Mutating a nanobody against a YbaB/EbfC family protein

The surface this nanobody covers is largely helical, with methionine, leucine and phenylalanine side chains lying among polar and charged ones. It belongs to a YbaB/EbfC family nucleoid-associated protein from a Saprospiraceae bacterium. All structures and outcomes here are computed, not measured.

Target sequence: MIDQLFGNLEEQQKQMKENLRKIPVTVQSADGAISIEMNAAREIRNVSISESALEENGVEYVEDILVTLLNEAMDKVQIEESNAMQTQMQQLLPGGLGGLSSLFK

Starting nanobody: EVQLVESGGGLVQAGGSLRLSCVASGIGYGLFFMAWYRQPPGNERDWVATILNDETLYADSVKGRFTVSRDNAKNTLYLQMNSLEPEDTATYYCWDIWRNIWGQGTLVTVSS

Computed backbone of the complex, before any changes:
Amino acid sequence: MIDQLFGNLEEQQKQMKENLRKIPVTVQSADGAISIEMNAAREIRNVSISESALEENGVEYVEDILVTLLNEAMDKVQIEESNAMQTQMQQLLPGGLGGLSSLFK
Amino acid sequence: EVQLVESGGGLVQAGGSLRLSCVASGIGYGLFFMAWYRQPPGNERDWVATILNDETLYADSVKGRFTVSRDNAKNTLYLQMNSLEPEDTATYYCWDIWRNIWGQGTLVTVSS
């Protein structure tokens, strides 16, 4: 059943992770002073905090913004994961899911 | 390491309803390719329902009575079971097809 649906599952999982690595996810504060750059495979590439953001607002402000940005990034990652899964399913099952119930028994 | 834990099973009278949950822990991304199976006492494991991304499939015996759904924010798969019959008595398992991982099961007993 798994082979009929996905073929080589380990290779499909590897391909999915590689595809997700190619999708950038960037979030930033409204003024761009605090930013996070990562990919949809959840690999963080850079965190940037301007000196002025820290000096003018202090650590608690920067921490609060980072929490907000991290949560936004995870939401975007989840969307990209769903899109990537849908794309991979369409490549494996170009006719869609119709009539596949017999594969699960 | 990803683990699946089913809950919500119990004793219910025929005609009643139950909602099963399957909570995943240790997941790096959501529950996109999932299924519910059940094993009646002394019998083989039978397919119940499958969700592949946003598409759902149901075994004929449960169609119209059972609904599978997913909440990826909570890493939880659900099975809403309505109009339960004694023949629905089984241990219910969730299966993460993509990761090839099964839960330990939750027992549902439907009394007449």

Numbering is sequential along each chain, not an antibody scheme, and residues are the binder's unless marked as the target's. Each round mutates the baseline, the best design so far, and is compared with it.

Round 1. In CDR2, E55 rests on target L97, and L57 on target F104. What does E55L/L57E do?

Result: The design is predicted to bind better and becomes the baseline. L55 contacts target L97 and L100, while E57 lies against target L100 and S101. Leucine probably suits those nonpolar neighbors better than glutamate did at 55, though neither mutation is tested alone.

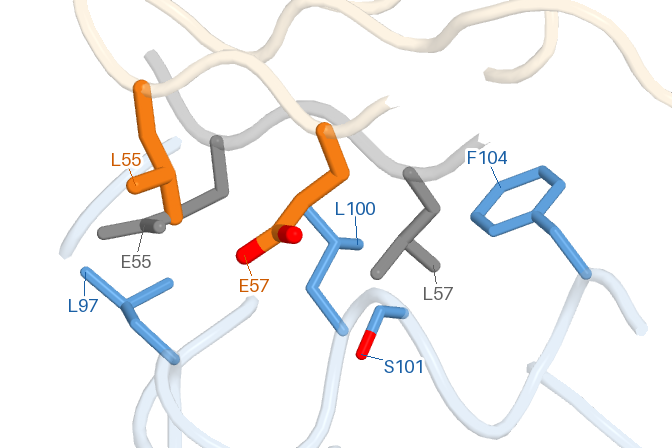
E55L/L57E near target L97, L100, S101 and F104, with old side chains gray, new ones orange and target residues blue. The close-ups each come from a single predicted structure, whose polar contacts are dashed; some don't hold up in repeat predictions, and the text doesn't count them.

Round 2. I27 has no stable target contact, while N53 hydrogen-bonds to target S82 and Q86. How does I27H/N53D fare?

Result: It underperforms badly in silico, and the complex cannot be modelled reliably. There are therefore no contacts to explain the loss or assign it to either mutation.

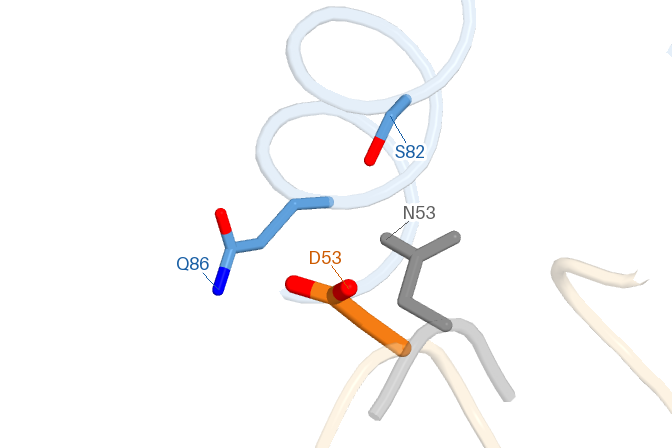
N53D with target S82 and Q86.

Round 3. In CDR3, W95 sits against target I2, and R99 grazes target Q13. What follows from W95Y/R99G?

Result: Binding is predicted to be much worse. G99 still grazes target Q13, but Y95 has no lasting contact, and the nanobody shifts, taking F33 off target M85 and L100. A smaller ring or a more flexible loop may unsettle the fit.

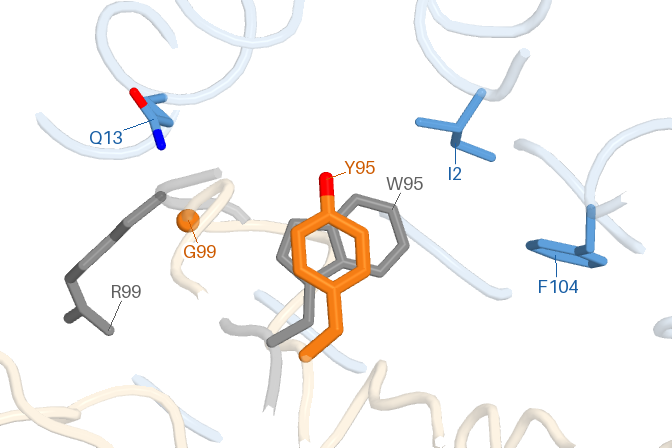
W95Y/R99G beside target I2, Q13 and F104.

Round 4. In the baseline's CDR1, Y29 only brushes target Q78. What happens when Y29F removes its hydroxyl?

Result: The mutation is expected to help and is carried forward. F29 nestles against target M16, L20, E81 and M85, and the G30 backbone gains a hydrogen bond to target E81. Without a hydroxyl to satisfy, the ring can probably enter this largely nonpolar patch more easily.

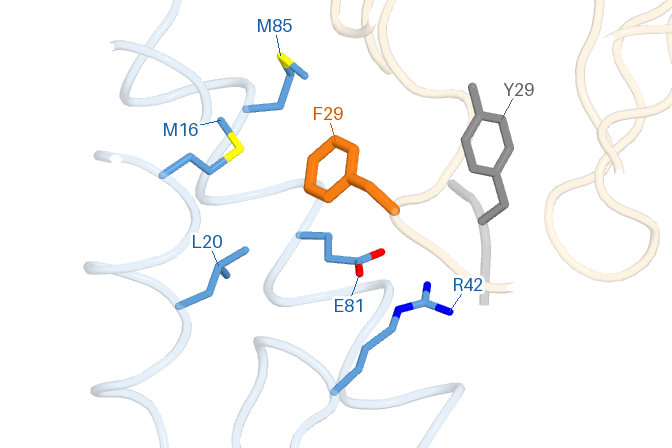
Y29F, with the old binder laid onto the new pose, near target M16, L20, R42, E81 and M85.

Round 5. F32 contacts target Q78, E81, S82 and M85, and N53 hydrogen-bonds to target S82. What is the effect of F32Y/N53I?

Result: The pair is predicted to be harmless but no improvement, so the baseline stays. Y32 hydrogen-bonds to target E81 and the backbone of target Q78, while I53 leans on target M85 and Q86. These gains may simply offset the hydrogen bonds lost with N53.

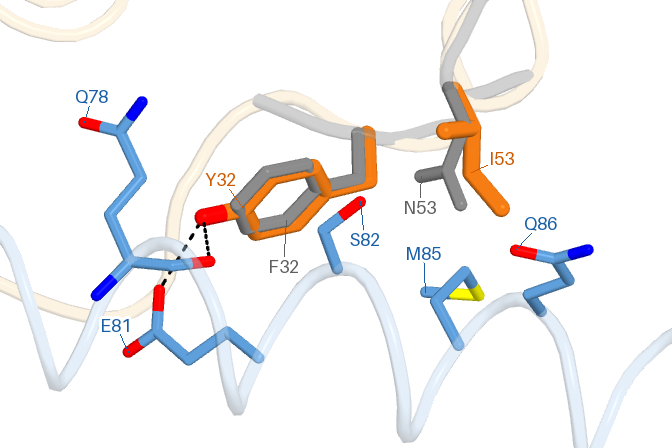
F32Y/N53I with target Q78, E81, S82, M85 and Q86.

Round 6. The G28 backbone hydrogen-bonds to target R42, and N53 still bonds to target S82. How does G28D/N53I compare?

Result: It outperforms the baseline in silico, and both mutations are kept. D28 retains the backbone bond and adds a salt bridge to target K17, while I53 again meets target M85 and Q86. An acid plausibly suits the two basic neighbors, although its contribution is not isolated.

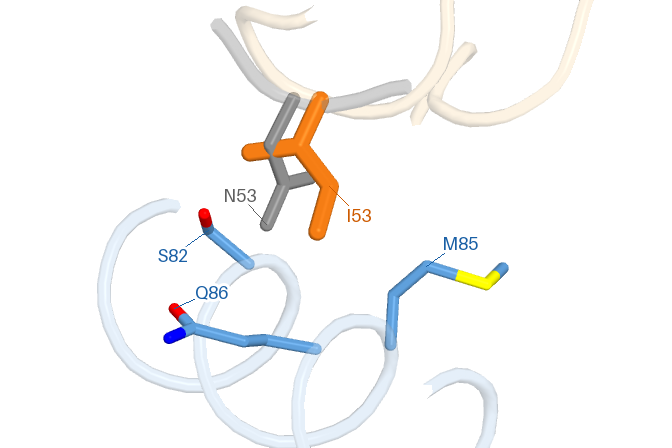
N53I beside target S82, M85 and Q86.

Round 7. D28 engages target K17 and R42, and F33 touches target F6, M89, L100 and F104. What does D28V/F33M do?

Result: This pair is predicted to be very harmful. V28 loses both the salt bridge and the backbone bond, and M33 reaches only target M85 and M89. The loss of the charge, of the ring spanning several hydrophobic residues, or of both could be responsible.

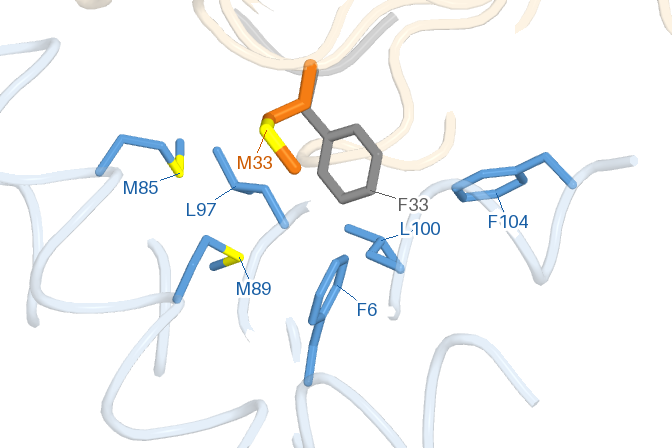
F33M among target F6, M85, M89, L97, L100 and F104.

Round 8. L52 lies among target M85, M89, L97 and L100, and I97 contacts target F6 and F104. What comes of L52M/I97V?

Result: The design is predicted to bind worse. M52 keeps only target L100, while V97 trades target F6 for target I2. Both mutations preserve hydrophobicity, so side-chain shape probably matters at one or both sites.

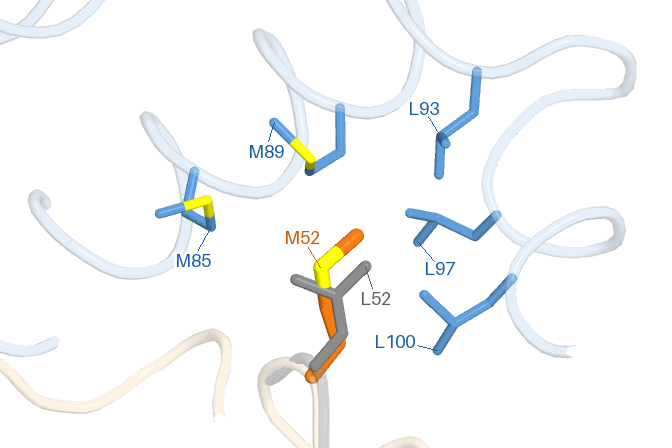
L52M with target M85, M89, L93, L97 and L100.

Round 9. I27 skims target R42, and T50 rests against target F104. How does I27L/T50V turn out?

Result: It is expected to hurt considerably. Both new residues keep their predecessors' contacts, so these do not explain the drop. Elsewhere, L52 leaves target M85 and M89, which may reflect an indirect disturbance of the loops.

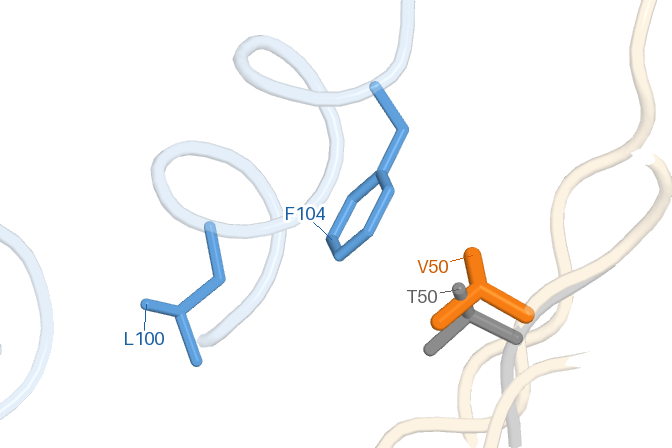
T50V near target L100 and F104.

Round 10. D28 interacts with target K17 and R42, and I53 with target M85 and Q86. What does D28Y/I53G change?

Result: Predicted binding is far worse. Y28 keeps the backbone bond but not the salt bridge, G53 makes no stable contact, and G30 loses its bond to target E81. Lost charge and lost packing may both contribute.

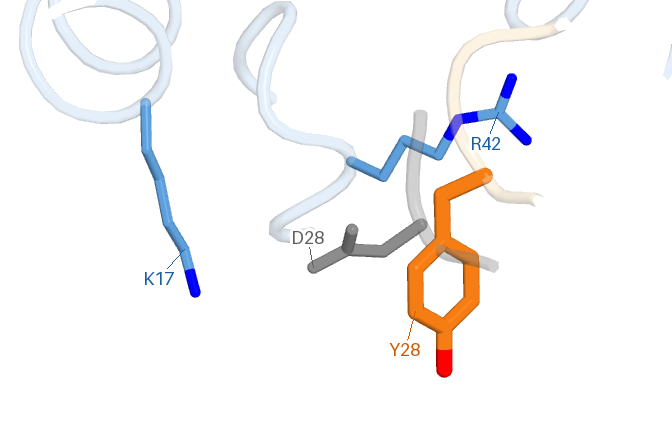
D28Y beside target K17 and R42.

Round 11. L52 contacts target M85, M89, L97 and L100. What happens with L52N, a polar replacement of similar size?

Result: This single mutation is predicted to be very harmful. N52 makes only glancing contact with target L97 and L100. An amide is costly to bury without hydrogen-bond partners, which likely makes it a poor match for this oily cluster.

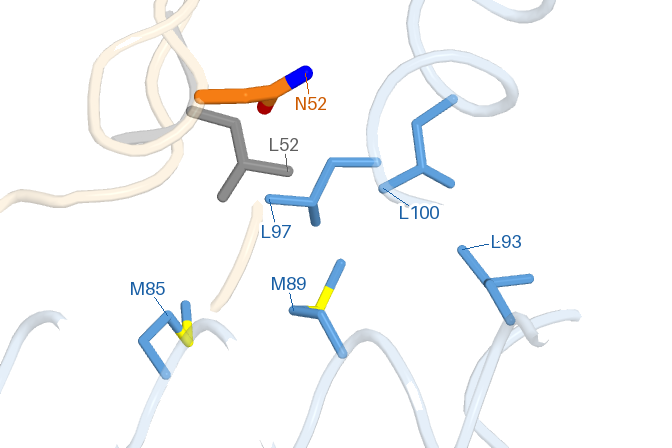
L52N among target M85, M89, L93, L97 and L100.

Round 12. I53 leans on target M85 and Q86. What is the effect of trimming one carbon with I53V?

Result: Predicted binding is about the same, and the baseline keeps I53. V53 touches the same partners, suggesting that the extra carbon adds little.

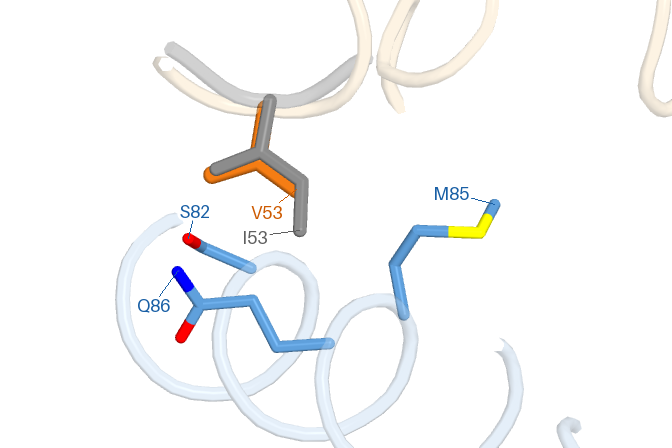
I53V with target S82, M85 and Q86.

Round 13. D28 forms a salt bridge with target K17 and a backbone bond to target R42. How does the longer acid of D28E fare?

Result: It is predicted to be harmless, with no gain, so D28 stays. E28 retains the backbone bond but loses the salt bridge. That particular bridge thus seems dispensable, though negative charge near these basic residues may still be useful.

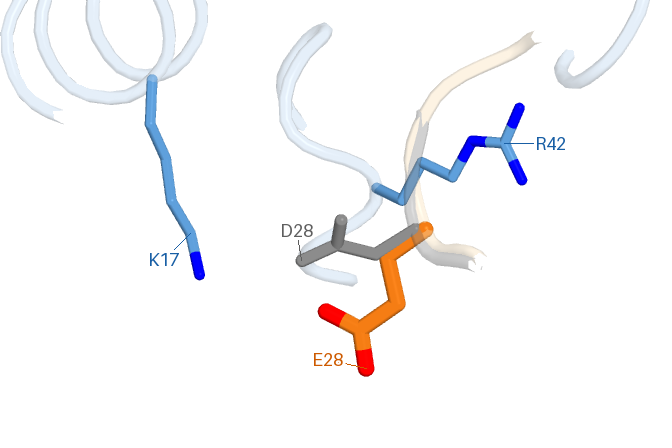
D28E near target K17 and R42.

Round 14. The G30 backbone bonds to target E81, and F32 covers target E81, S82 and M85. What follows from G30S/F32H?

Result: The design underperforms severely in silico and yields no trustworthy placement from which to read contacts. The loop may need glycine's small size, or histidine may be too polar at 32.

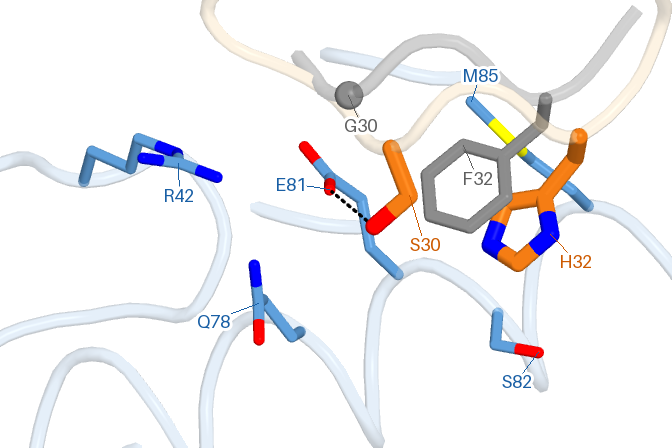
G30S/F32H with target R42, Q78, E81, S82 and M85.

Round 15. F29 sits against target M16, L20, E81 and M85. What does F29L do?

Result: It is expected to hurt. L29 reaches only target E81, and D28 loses its backbone bond to target R42. Leucine apparently cannot fill the patch as the larger, flat ring does.

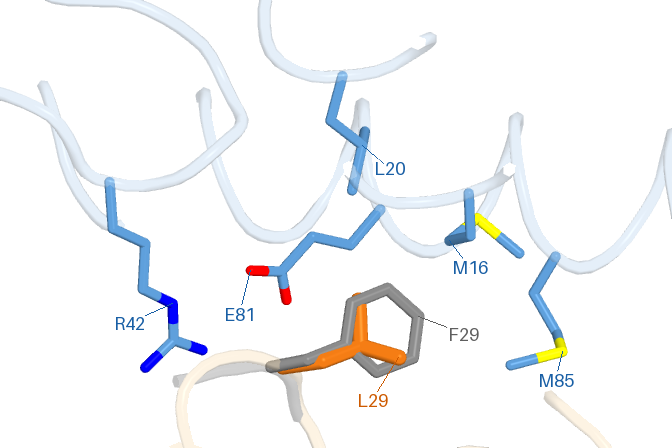
F29L beside target M16, L20, R42, E81 and M85.

Round 16. G30 bonds through its backbone to target E81, and L55 touches target L97. How does G30N/L55I compare?

Result: It is predicted to bind much worse. I55 still touches target L97, but N30 loses the hydrogen bond. Together with round 14, this suggests that a side chain fits poorly at 30, although both rounds include a second mutation.

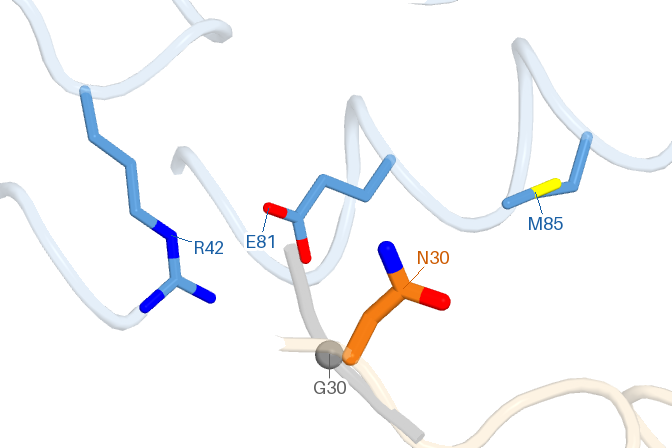
G30N near target R42, E81 and M85.

Round 17. T50 rests on target F104. What happens when T50S removes its methyl group?

Result: The mutation is predicted to be neutral, and the baseline is unchanged. S50 still contacts target F104, so the methyl probably contributes little.

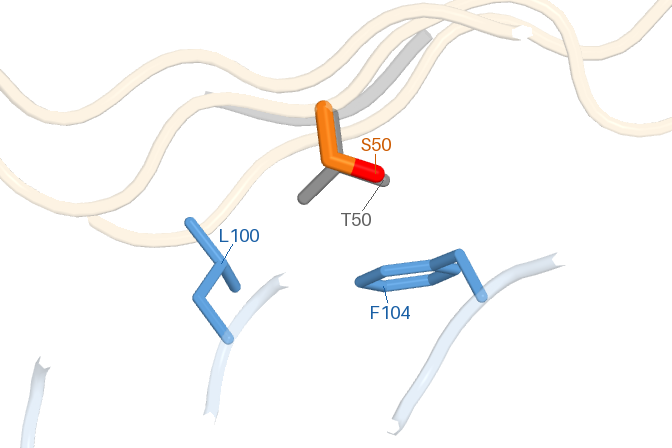
T50S with target L100 and F104.

The best design overall comes from round 6. It carries G28D/Y29F/N53I/E55L/L57E, has a confidently modelled interface, and is predicted to bind far better than the starting nanobody.

Final sequence: EVQLVESGGGLVQAGGSLRLSCVASGIDFGLFFMAWYRQPPGNERDWVATILIDLTEYADSVKGRFTVSRDNAKNTLYLQMNSLEPEDTATYYCWDIWRNIWGQGTLVTVSS

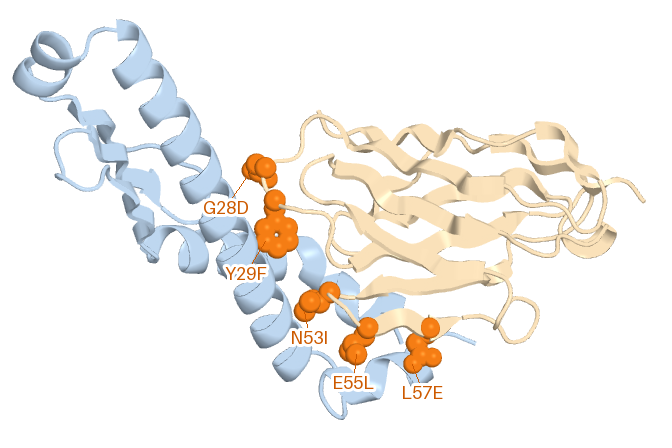
The final complex, with the target pale blue, the binder pale orange and side chains that differ from the start as orange spheres.

Against this target, the predictions favor well-fitted hydrophobic side chains supported by backbone hydrogen bonds. The clearest preferences are phenylalanine at 29, against target M16, L20 and M85, and leucine at 52, among target M85, M89, L97 and L100. F32, F33, W95 and I97 also carry the interface and seem worth keeping, though they are mutated only in pairs. W47 and W98 add aromatic contacts that no round tests.

Around this core, the predictions favor either acid at 28, glycine at 30, threonine or serine at 50, isoleucine or valine at 53, and L55 together with E57. They argue against a polar residue at 52 and against tyrosine or leucine at 29. More tentatively, they discourage replacing I27, giving position 30 a side chain, or giving up the ring at 33.